# Tuning an antibody Fv against a CdiI immunity protein

The target was a CdiI immunity protein domain-containing protein from Nocardiopsaceae.

Target sequence: MYDYLREFMTSAFHQDWKLDAPDERSSVRHYVSTNPRTRSMEVLAEIDDLLAADLSEKRLEKYIIRDLGANVVPPKGPNRWSTWLRAIRDDLESGITGD

Starting Fv, with heavy chain (HC) and light chain (LC) each numbered sequentially: VH: QVQLVQSGAEVKKPGSSVKVSCKASGGNFIIFRISWVRQAPGQGLEWMGWIQVANGKTNYAQKFQGRVIITADESSNTAYMELNSLKSEDTAVYYCAKALFQYDRSSKSTSNIGFGIWGQGTMVTVSS VL: DIVLTQTPLSLPVSLGDQASISCRSSQSLLRSNGNNYLHWYLQKPGQSPKLLIYKASNRYSGVPDRFSGSGSGTDFTLKISRVEAEDLGVYFCSQSYDSSYTTFGAGTKLELK

Co-folded model of the target and the binder:
Amino acid sequence: MYDYLREFMTSAFHQDWKLDAPDERSSVRHYVSTNPRTRSMEVLAEIDDLLAADLSEKRLEKYIIRDLGANVVPPKGPNRWSTWLRAIRDDLESGITGD
Amino acid sequence: QVQLVQSGAEVKKPGSSVKVSCKASGGNFIIFRISWVRQAPGQGLEWMGWIQVANGKTNYAQKFQGRVIITADESSNTAYMELNSLKSEDTAVYYCAKALFQYDRSSKSTSNIGFGIWGQGTMVTVSS
Amino acid sequence: DIVLTQTPLSLPVSLGDQASISCRSSQSLLRSNGNNYLHWYLQKPGQSPKLLIYKASNRYSGVPDRFSGSGSGTDFTLKISRVEAEDLGVYFCSQSYDSSYTTFGAGTKLELK
């Protein structure tokens, strides 16, 4: 079974992604530009499911790092991981729409 | 692709209980919200309730409050719907369905936008 | 609870006809973000329901462009520009205005004359 969100995270945020992109937004927009629009839309839908799942911050961190395999260290703060995920979602949607 | 596969048809006596299973494959079951919807023969669709798998939170339609129990088992990727104190009026096809969500930037919230994936249905017949 | 009233309950057609189905809500389904949380399903004989239209006017993946949804607030319409045999079945509207629960209309049966 294909996991679009996992594939996205391991592609855009692979171990050395900072060598390829100056920031997270650039990495996300590159992913959108190099993949079919329908795939990027499936990723967006899976992020929306994840945002709706109502995970605790601790469980969301574990899911993003361990299950999805993203190599990221968001800024510390309250709602650290949900805030990061919404920002990535915004970047993905912007890439899909061309904003 | 996400698929939902339900347990087989059941014949039950009035006053008994039924527990229908809904096994998910594909995607990530823990992030799903699973609803149960039933349809009596020749009738419309009737929403019964949902479970948010990640935290076990449920919400039930008022009509079924006190008779329905919706659960999920993360280890088997399976949701369950149990309906107690069965009557002949409970004869129906029971569906599980996965909710779709969409985040809205302006409200910074996520909203349900329908059910995109449905199980095949489970016929439950209640007769003496 | 939000009540959805569908009209007609039965819609006899010939293949190639245009068909129009109405759904009225007991309260507005329009939220402040400009979205109407009204959705349409088709249930073909012997099958599970399938999502056709979400948020009043958006076609779900794989749905032919002969299906279109319109309306806002309390009044919504599903149109089929040219009915094909695979379009026969029962159409349901549903609402998710409050994401905590869903209600369905009673259904509209699209059937051959």
């Amino acid at each position: 079974m294909y996991d679009y969100l996992r594939e996205f995270m391991t592609s855009a945020f692979h171990q050395d992604w900072k060598l390829d992109a100056p920031d997270e937004r650039s990495s996300v927009r590159h992913y959108v530009s190099t993949n079919p629009r329908t795939r990027s839309m499936e990723v967006l839908a899976e992020i929306d499911d994840l945002l709706a799942a109502d995970l605790s911050e601790k469980r969301l961190e574990k899911y993003i790092i361990r299950d999805l395999g993203a190599n990221v260290v968001p800024p510390k703060g309250p709602n650290r991981w949900s805030t990061w995920l919404r920002a990535i979602r915004d970047d993905l949607e912007s890439g899909i729409t061309g904003d | 692709q996400v698929q939902l596969v339900q347990s087989g048809a059941e014949v039950k006596k009035p006053g008994s209980s039924v527990k229908v299973s809904c096994k998910a494959s594909g995607g990530n079951f823990i992030i799903f919200r699973i609803s149960w919807v039933r349809q009596a023969p020749g009738q419309g669709l009737e929403w019964m309730g949902w479970i948010q798998v990640a935290n076990g939170k449920t919400n039930y339609a008022q009509k079924f409050q006190g008779r329905v129990i919706i659960t999920a088992d993360e280890s088997s990727n399976t949701a369950y719907m149990e309906l107690n104190s069965l009557k002949s009026e409970d004869t129906a096809v029971y569906y599980c369905a996965k909710a779709l969500f969409q985040y809205d930037r302006s409200s910074k919230s996520t909203s349900n936008i329908g059910f995109g994936i449905w199980g095949q249905g489970t016929m439950v017949t209640v007769s003496s | 609870d939000i009540v959805l009233t569908q009209t007609p309950l039965s819609l006899p057609v010939s293949l190639g006809d245009q068909a129009s189905i109405s759904c009225r809500s007991s309260q507005s389904l329009l939220r402040s973000n400009g979205n109407n949380y009204l959705h349409w399903y088709l249930q073909k004989p012997g099958q599970s329901p399938k999502l056709l239209i979400y948020k009043a006017s958006n076609r779900y993946s794989g749905v032919p462009d002969r299906f279109s949804g319109s309306g806002s607030g309390t009044d919504f319409t599903l149109k089929i520009s040219r009915v094909e045999a695979e379009d026969l079945g029962v159409y349901f509207c549903s609402q998710s205005y409050d994401s905590s629960y869903t209600t369905f209309g009673a259904g509209t049966k699209l059937e051959l004359k």

All structures and outcomes here come from computation, and no affinity was measured.

## Trial 1: HC Y103H

HC Y103H, in CDR-H3, sharply reduced predicted binding. Like the tyrosine, histidine packed against target L51, R86 and R89 and hydrogen-bonded through its backbone to target D48, though HC I31 lost contact with target A53. Those similar contacts hardly explain the drop. A smaller, more polar ring may be a poor cover for leucine and the hydrocarbon stems of arginines.

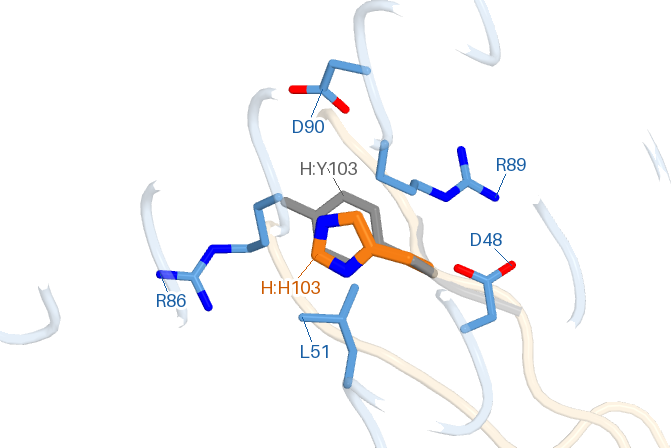
HC Y103H near target D48, L51, R86 and R89, with the old side chain gray, the new one orange and target residues blue. In every panel, a dashed line is a polar contact in that particular model; the description keeps to bonds found in a majority of the models.

## Trial 2: HC Q52K

With HC Q52K in CDR-H2, predicted binding was essentially unchanged. Glutamine had rested against target A53, whereas lysine formed a salt bridge with target D54 in the adjoining loop. HC R33 also gained a hydrogen bond to the backbone of target A52. The charge pair may only have offset the lost packing, and the starting design remained the parent.

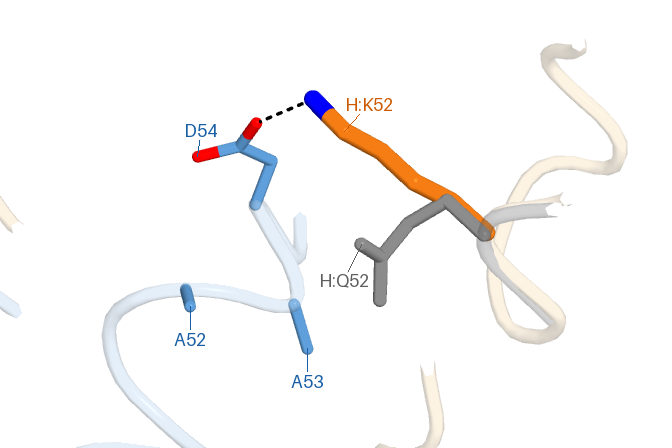
HC Q52K beside target A52, A53 and D54.

## Trial 3: HC N28D and Q102Y

Pairing HC N28D in CDR-H1 with HC Q102Y in CDR-H3 greatly reduced predicted binding. Asparagine had hydrogen-bonded to target D3 and Y63. Aspartate kept the Y63 contact and gained a salt bridge to target R6, but put a negative charge next to D3. Either residue at HC 102 only grazed target D48 and R89. Repulsion from D3 is a plausible cause, although neither change was tested alone.

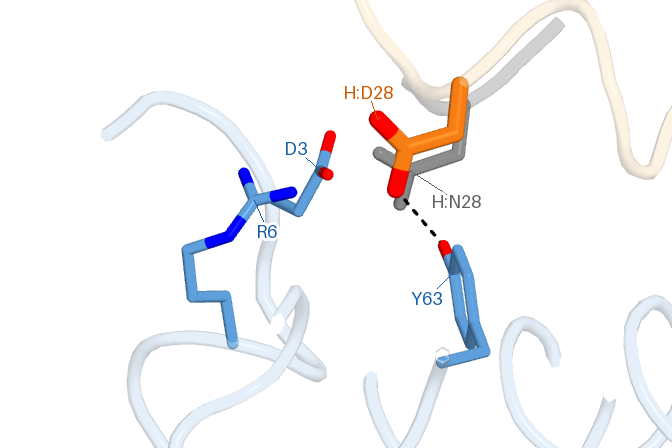
HC N28D among target D3, R6 and Y63.

## Trial 4: HC Q52K and A54G

HC Q52K together with HC A54G, both in CDR-H2, improved predicted binding. Lysine now packed against target D54 as well as forming the salt bridge, and glycine kept alanine's backbone hydrogen bond to target R59. HC N55 gained a hydrogen bond to the backbone of target D54, while HC I31 left target A53.

Since Q52K alone had been neutral, the gain apparently needed glycine, by itself or in concert with lysine. Removing a methyl group may have let the loop settle more comfortably. This variant became the parent.

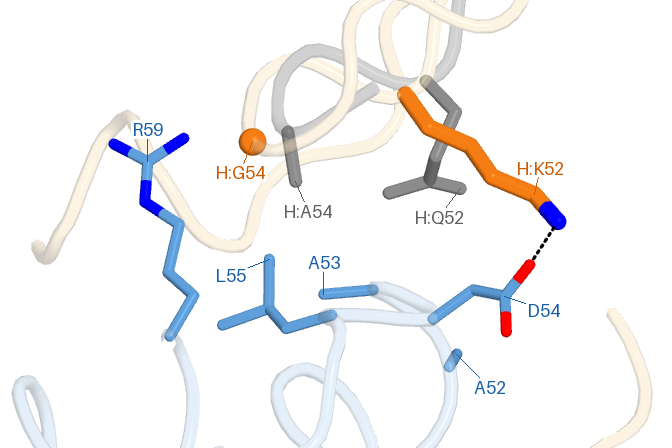
HC Q52K and A54G with target A53, D54, L55 and R59.

## Trial 5: HC G26S

Predicted binding improved with HC G26S in CDR-H1. Glycine had scarcely reached target M1, whereas serine packed against it. A small side chain may have added useful contact at the target's N terminus, or restrained the antibody loop. The change was carried forward into the parent.

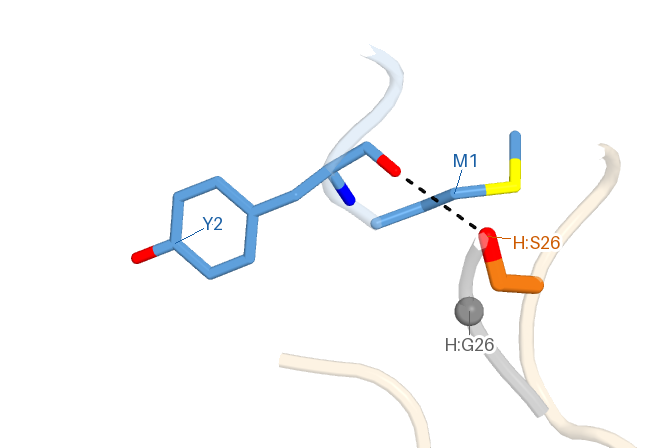
HC G26S next to target M1 and Y2.

## Trial 6: HC S26G and R33I

Reverting HC S26G while adding HC R33I, also in CDR-H1, left predicted binding about the same. The contact with target M1 disappeared, and isoleucine packed on target A52 where arginine had hydrogen-bonded to its backbone. HC K52 took over that bond. HC F101 gained a backbone hydrogen bond to target D49, while HC I31 stopped packing there. These gains and losses may have balanced, and the parent was retained.

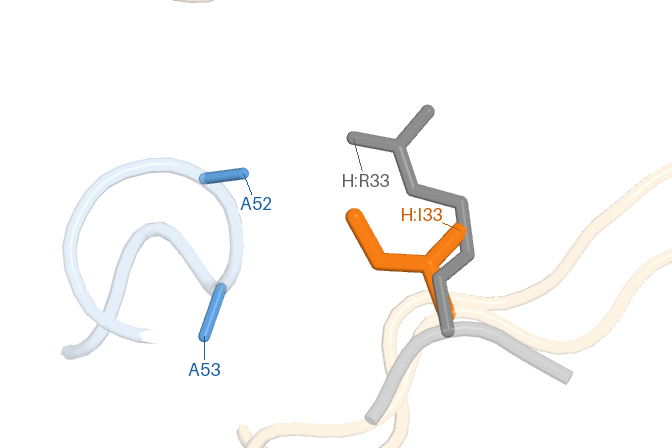
HC R33I facing target A52 and A53.

## Trial 7: HC R33I

HC R33I on its own also left predicted binding effectively unchanged. Packing against target A52 again replaced the hydrogen bond, and the HC F101 backbone again bonded to target D49. A nonpolar contact with this alanine seemed as serviceable as a polar one with its backbone. Because this variant and the previous one both matched the parent, the benefit of HC S26 appeared to depend on context.

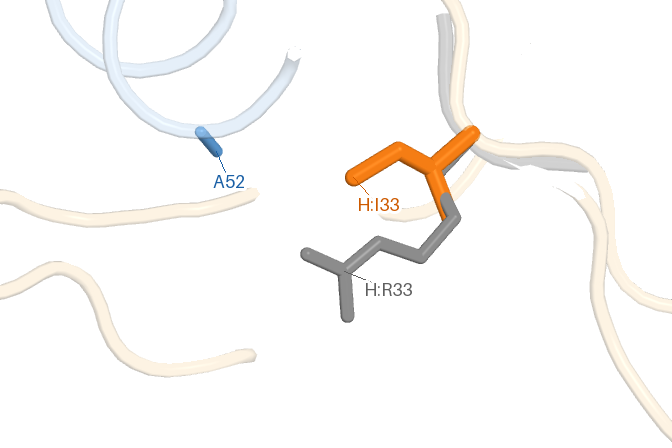
HC R33I against target A52.

## Trial 8: HC Y103L

There was no appreciable change in predicted binding with HC Y103L. Leucine preserved the backbone hydrogen bond to target D48 and the packing on target L51 and R89. It lost target R86, which instead gained a hydrogen bond from the backbone of HC K108. Set beside the histidine result, this suggests that hydrophobic character mattered more here than aromaticity.

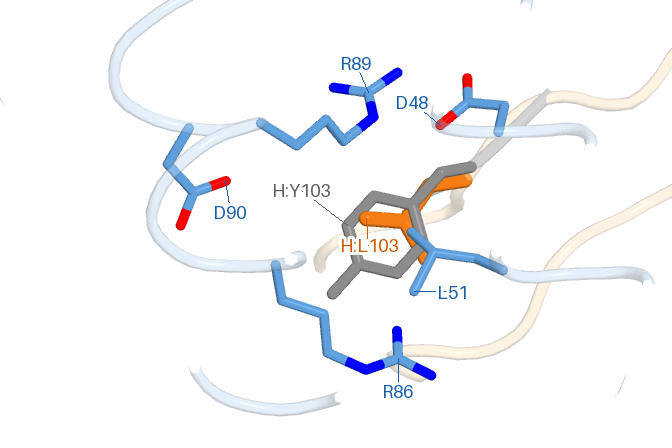
HC Y103L near target D48, L51, R86 and R89.

## Trial 9: HC T110R

HC T110R, in CDR-H3, reduced predicted binding by a wide margin. Arginine kept threonine's packing on target L51 and A52, and added a hydrogen bond to the L51 backbone and a salt bridge to target D54. HC R33 lost its bond to target A52, but that bond had already proved dispensable.

The contacts therefore don't account for the result. Possibly a long, charged side chain was costly to accommodate, especially with HC K52 already engaging the same aspartate.

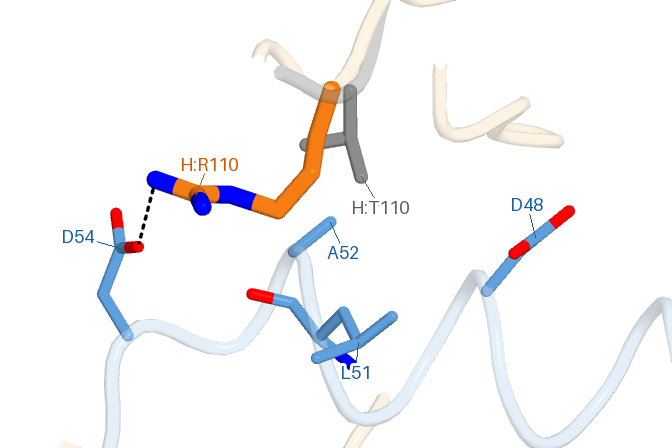
HC T110R alongside target L51, A52 and D54.

## Trial 10: HC F32L and Q102Y

Combining HC F32L in CDR-H1 with HC Q102Y made little difference to predicted binding. Neither residue at HC 32 had a consistent target contact, and tyrosine at HC 102 only brushed target D48, as glutamine had. Tolerance of Q102Y here points toward N28D as the problem in trial 3, though the backgrounds differed.

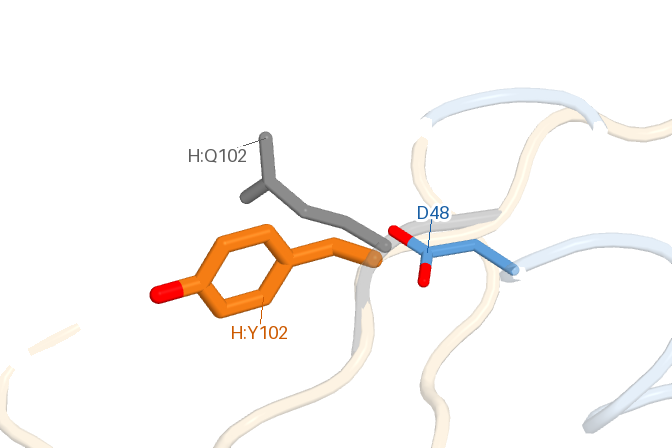
HC Q102Y near target D48.

## Trial 11: HC I30L and R33Y

Predicted binding was heavily reduced by HC I30L plus HC R33Y, both in CDR-H1. Leucine kept isoleucine's contact with target Y63 and added target R59. Tyrosine retained the hydrogen bond to the backbone of target A52 and also packed on that residue. HC I31 regained target A53, but HC K52 lost its packing on target D54.

The altered shapes may have disturbed the neighboring CDR-H2, though the contacts give no clear explanation and neither change can be singled out.

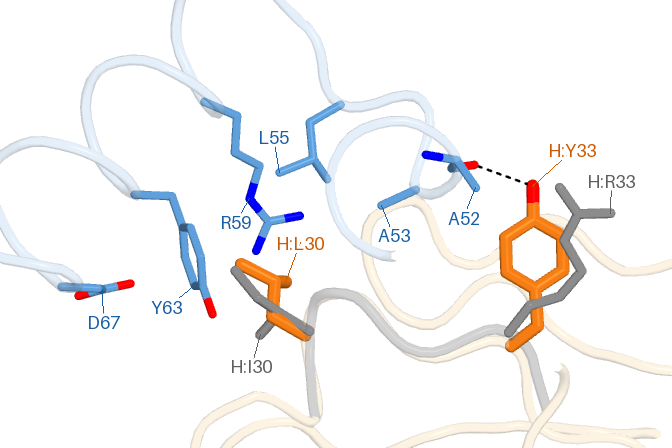
HC I30L and R33Y with target A52, A53, R59 and Y63.

## Trial 12: HC K98N

HC K98N, in CDR-H3, severely reduced predicted binding. Lysine had formed a salt bridge with target D49 on a helix, and the variant could not be placed on the target with confidence. Asparagine is shorter and uncharged, so losing that charge pair is the likely explanation.

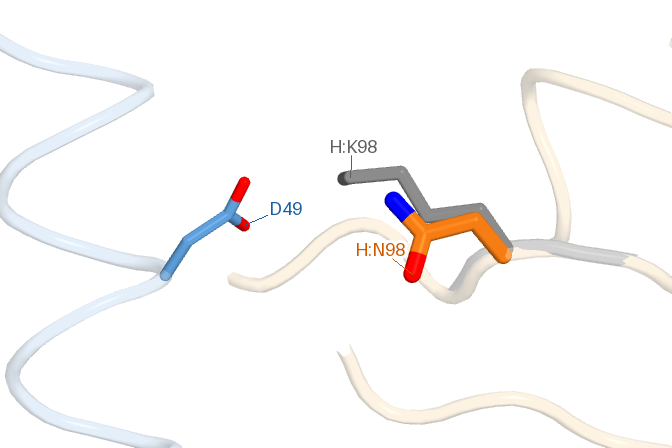
HC K98N near target D49, with the variant overlaid on the parent's pose.

## Trial 13: HC F101I

With HC F101I in CDR-H3, predicted binding was drastically reduced. Phenylalanine had lain against target D48 and A52, while the isoleucine variant yielded no reliable binding orientation. Isoleucine branches right beside the backbone, which may have interfered with the loop's shape or its approach to the helix.

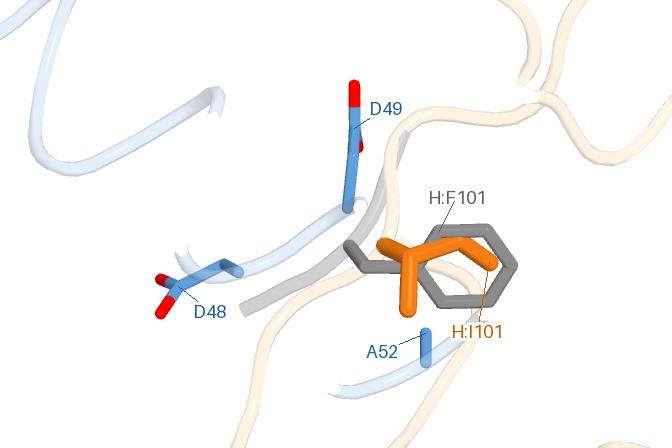
HC F101I near target D48, D49 and A52, superimposed on the parent's pose.

## Trial 14: HC N28W

HC N28W produced a large reduction in predicted binding. In this parent, asparagine hydrogen-bonded to target E46 and Y63. Tryptophan gave up those bonds to pack on target Y2, Y63, D67 and L68, and HC I31 lost its hold on Y63. Broader contact apparently could not replace a small, neutral hydrogen-bonding group and the packing next to it.

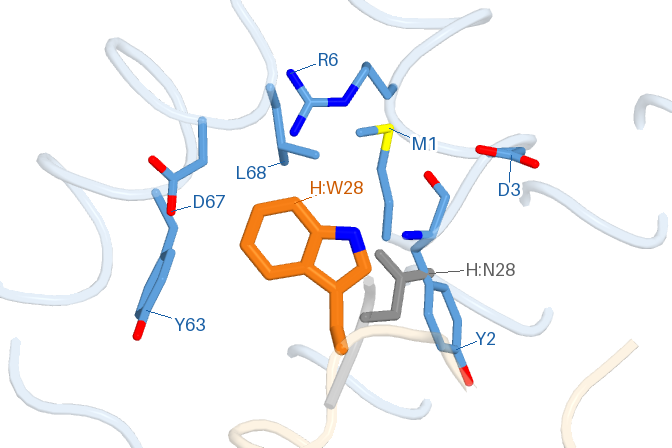
HC N28W among target Y2, Y63, D67 and L68.

## Trial 15: HC F101N

Predicted binding stayed roughly level with HC F101N. Asparagine kept the packing on target A52 and exchanged the contact with target D48 for a hydrogen bond to target D49. HC R33 lost its bond to A52. Since asparagine was tolerated and isoleucine was not, shape probably mattered more than hydrophobicity: both phenylalanine and asparagine carry a flat group beyond an unbranched first carbon.

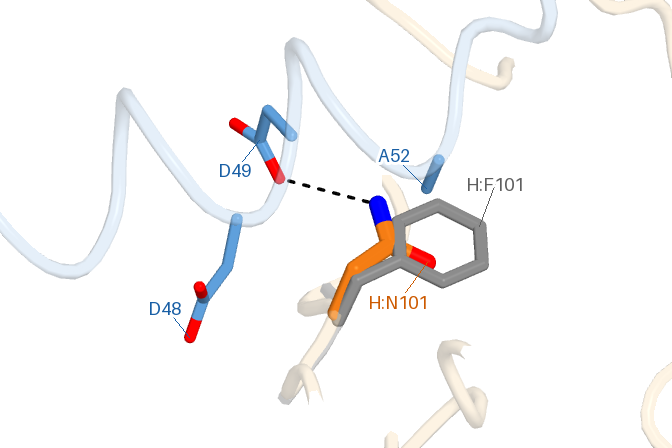
HC F101N beside target D48, D49 and A52.

## Trial 16: HC G27M and Y103F

HC G27M in CDR-H1, combined with HC Y103F, left predicted binding practically unchanged. Methionine only skimmed target D3, R6 and Y63, where glycine had made no lasting contact. Phenylalanine reproduced tyrosine's interactions with target D48, L51, R86 and R89, suggesting that the hydroxyl was unnecessary. Elsewhere, HC I30 picked up target R59 and HC R33 lost its bond to target A52.

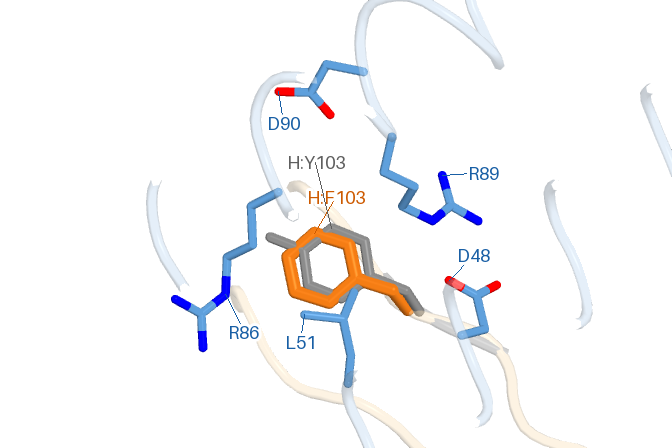
HC Y103F with target D48, L51, R86 and R89.

## Trial 17: HC R105Y

HC R105Y, in CDR-H3, had no real effect on predicted binding. Arginine had packed on target D90, whereas tyrosine made no persistent target contact. The arginine's salt bridges to target D90 and E93 in the starting design were already absent from the parent, so this position probably contributed little.

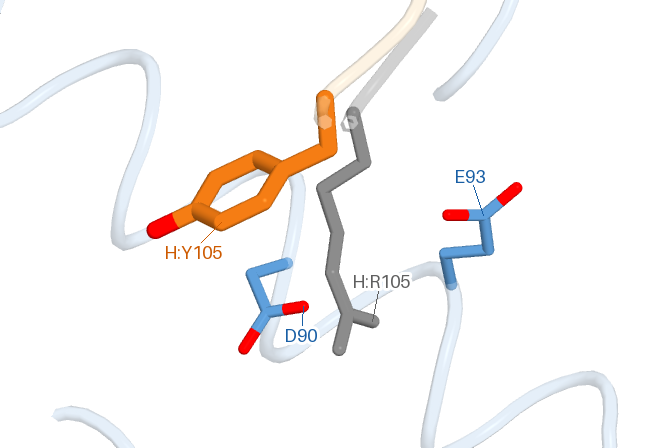
HC R105Y near target D90 and E93.

## What the predictions favor against this target

The best design was the one from trial 5, carrying HC G26S, Q52K and A54G. Its interface was confidently modelled, and its predicted binding was greatly improved over the start.

Final sequence: VH: QVQLVQSGAEVKKPGSSVKVSCKASSGNFIIFRISWVRQAPGQGLEWMGWIKVGNGKTNYAQKFQGRVIITADESSNTAYMELNSLKSEDTAVYYCAKALFQYDRSSKSTSNIGFGIWGQGTMVTVSS VL: DIVLTQTPLSLPVSLGDQASISCRSSQSLLRSNGNNYLHWYLQKPGQSPKLLIYKASNRYSGVPDRFSGSGSGTDFTLKISRVEAEDLGVYFCSQSYDSSYTTFGAGTKLELK

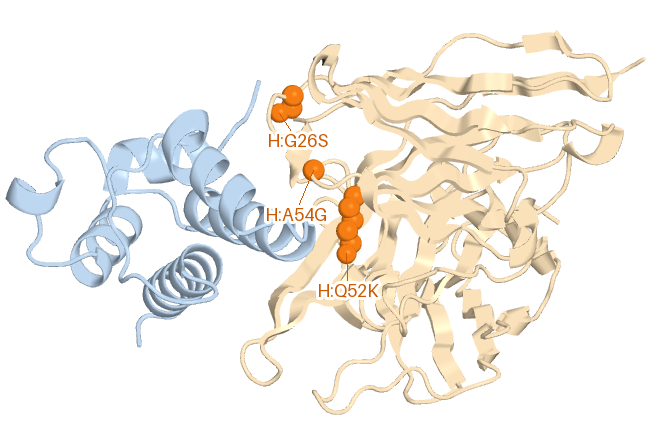
The whole final complex, with the target pale blue, the Fv pale orange and side chains that differ from the start as orange spheres.

The modelled interface ran through the HC, with no LC contacts. Along the target helix bearing D48 to A53, the predictions favor lysine at HC 98 to pair with D49, phenylalanine or asparagine at HC 101, and compact threonine at HC 110. HC 103 suited a hydrophobic tyrosine, leucine or phenylalanine against target L51 and R89.

Around target Y63, they favor neutral asparagine at HC 28, with the isoleucines at HC 30 and 31 packing nearby. Lysine at HC 52 combined with glycine at HC 54 suited the region of target D54 and R59, where framework HC E74 also formed a salt bridge with R59. Serine at HC 26 helped near target M1, at least in one background.

The predictions argue against asparagine at HC 98, isoleucine at HC 101, histidine at HC 103, arginine at HC 110, tryptophan and probably aspartate at HC 28, and the HC I30L/R33Y pair. Extra contacts or salt bridges were a poor guide to predicted binding when they came with added bulk or a nearby like charge.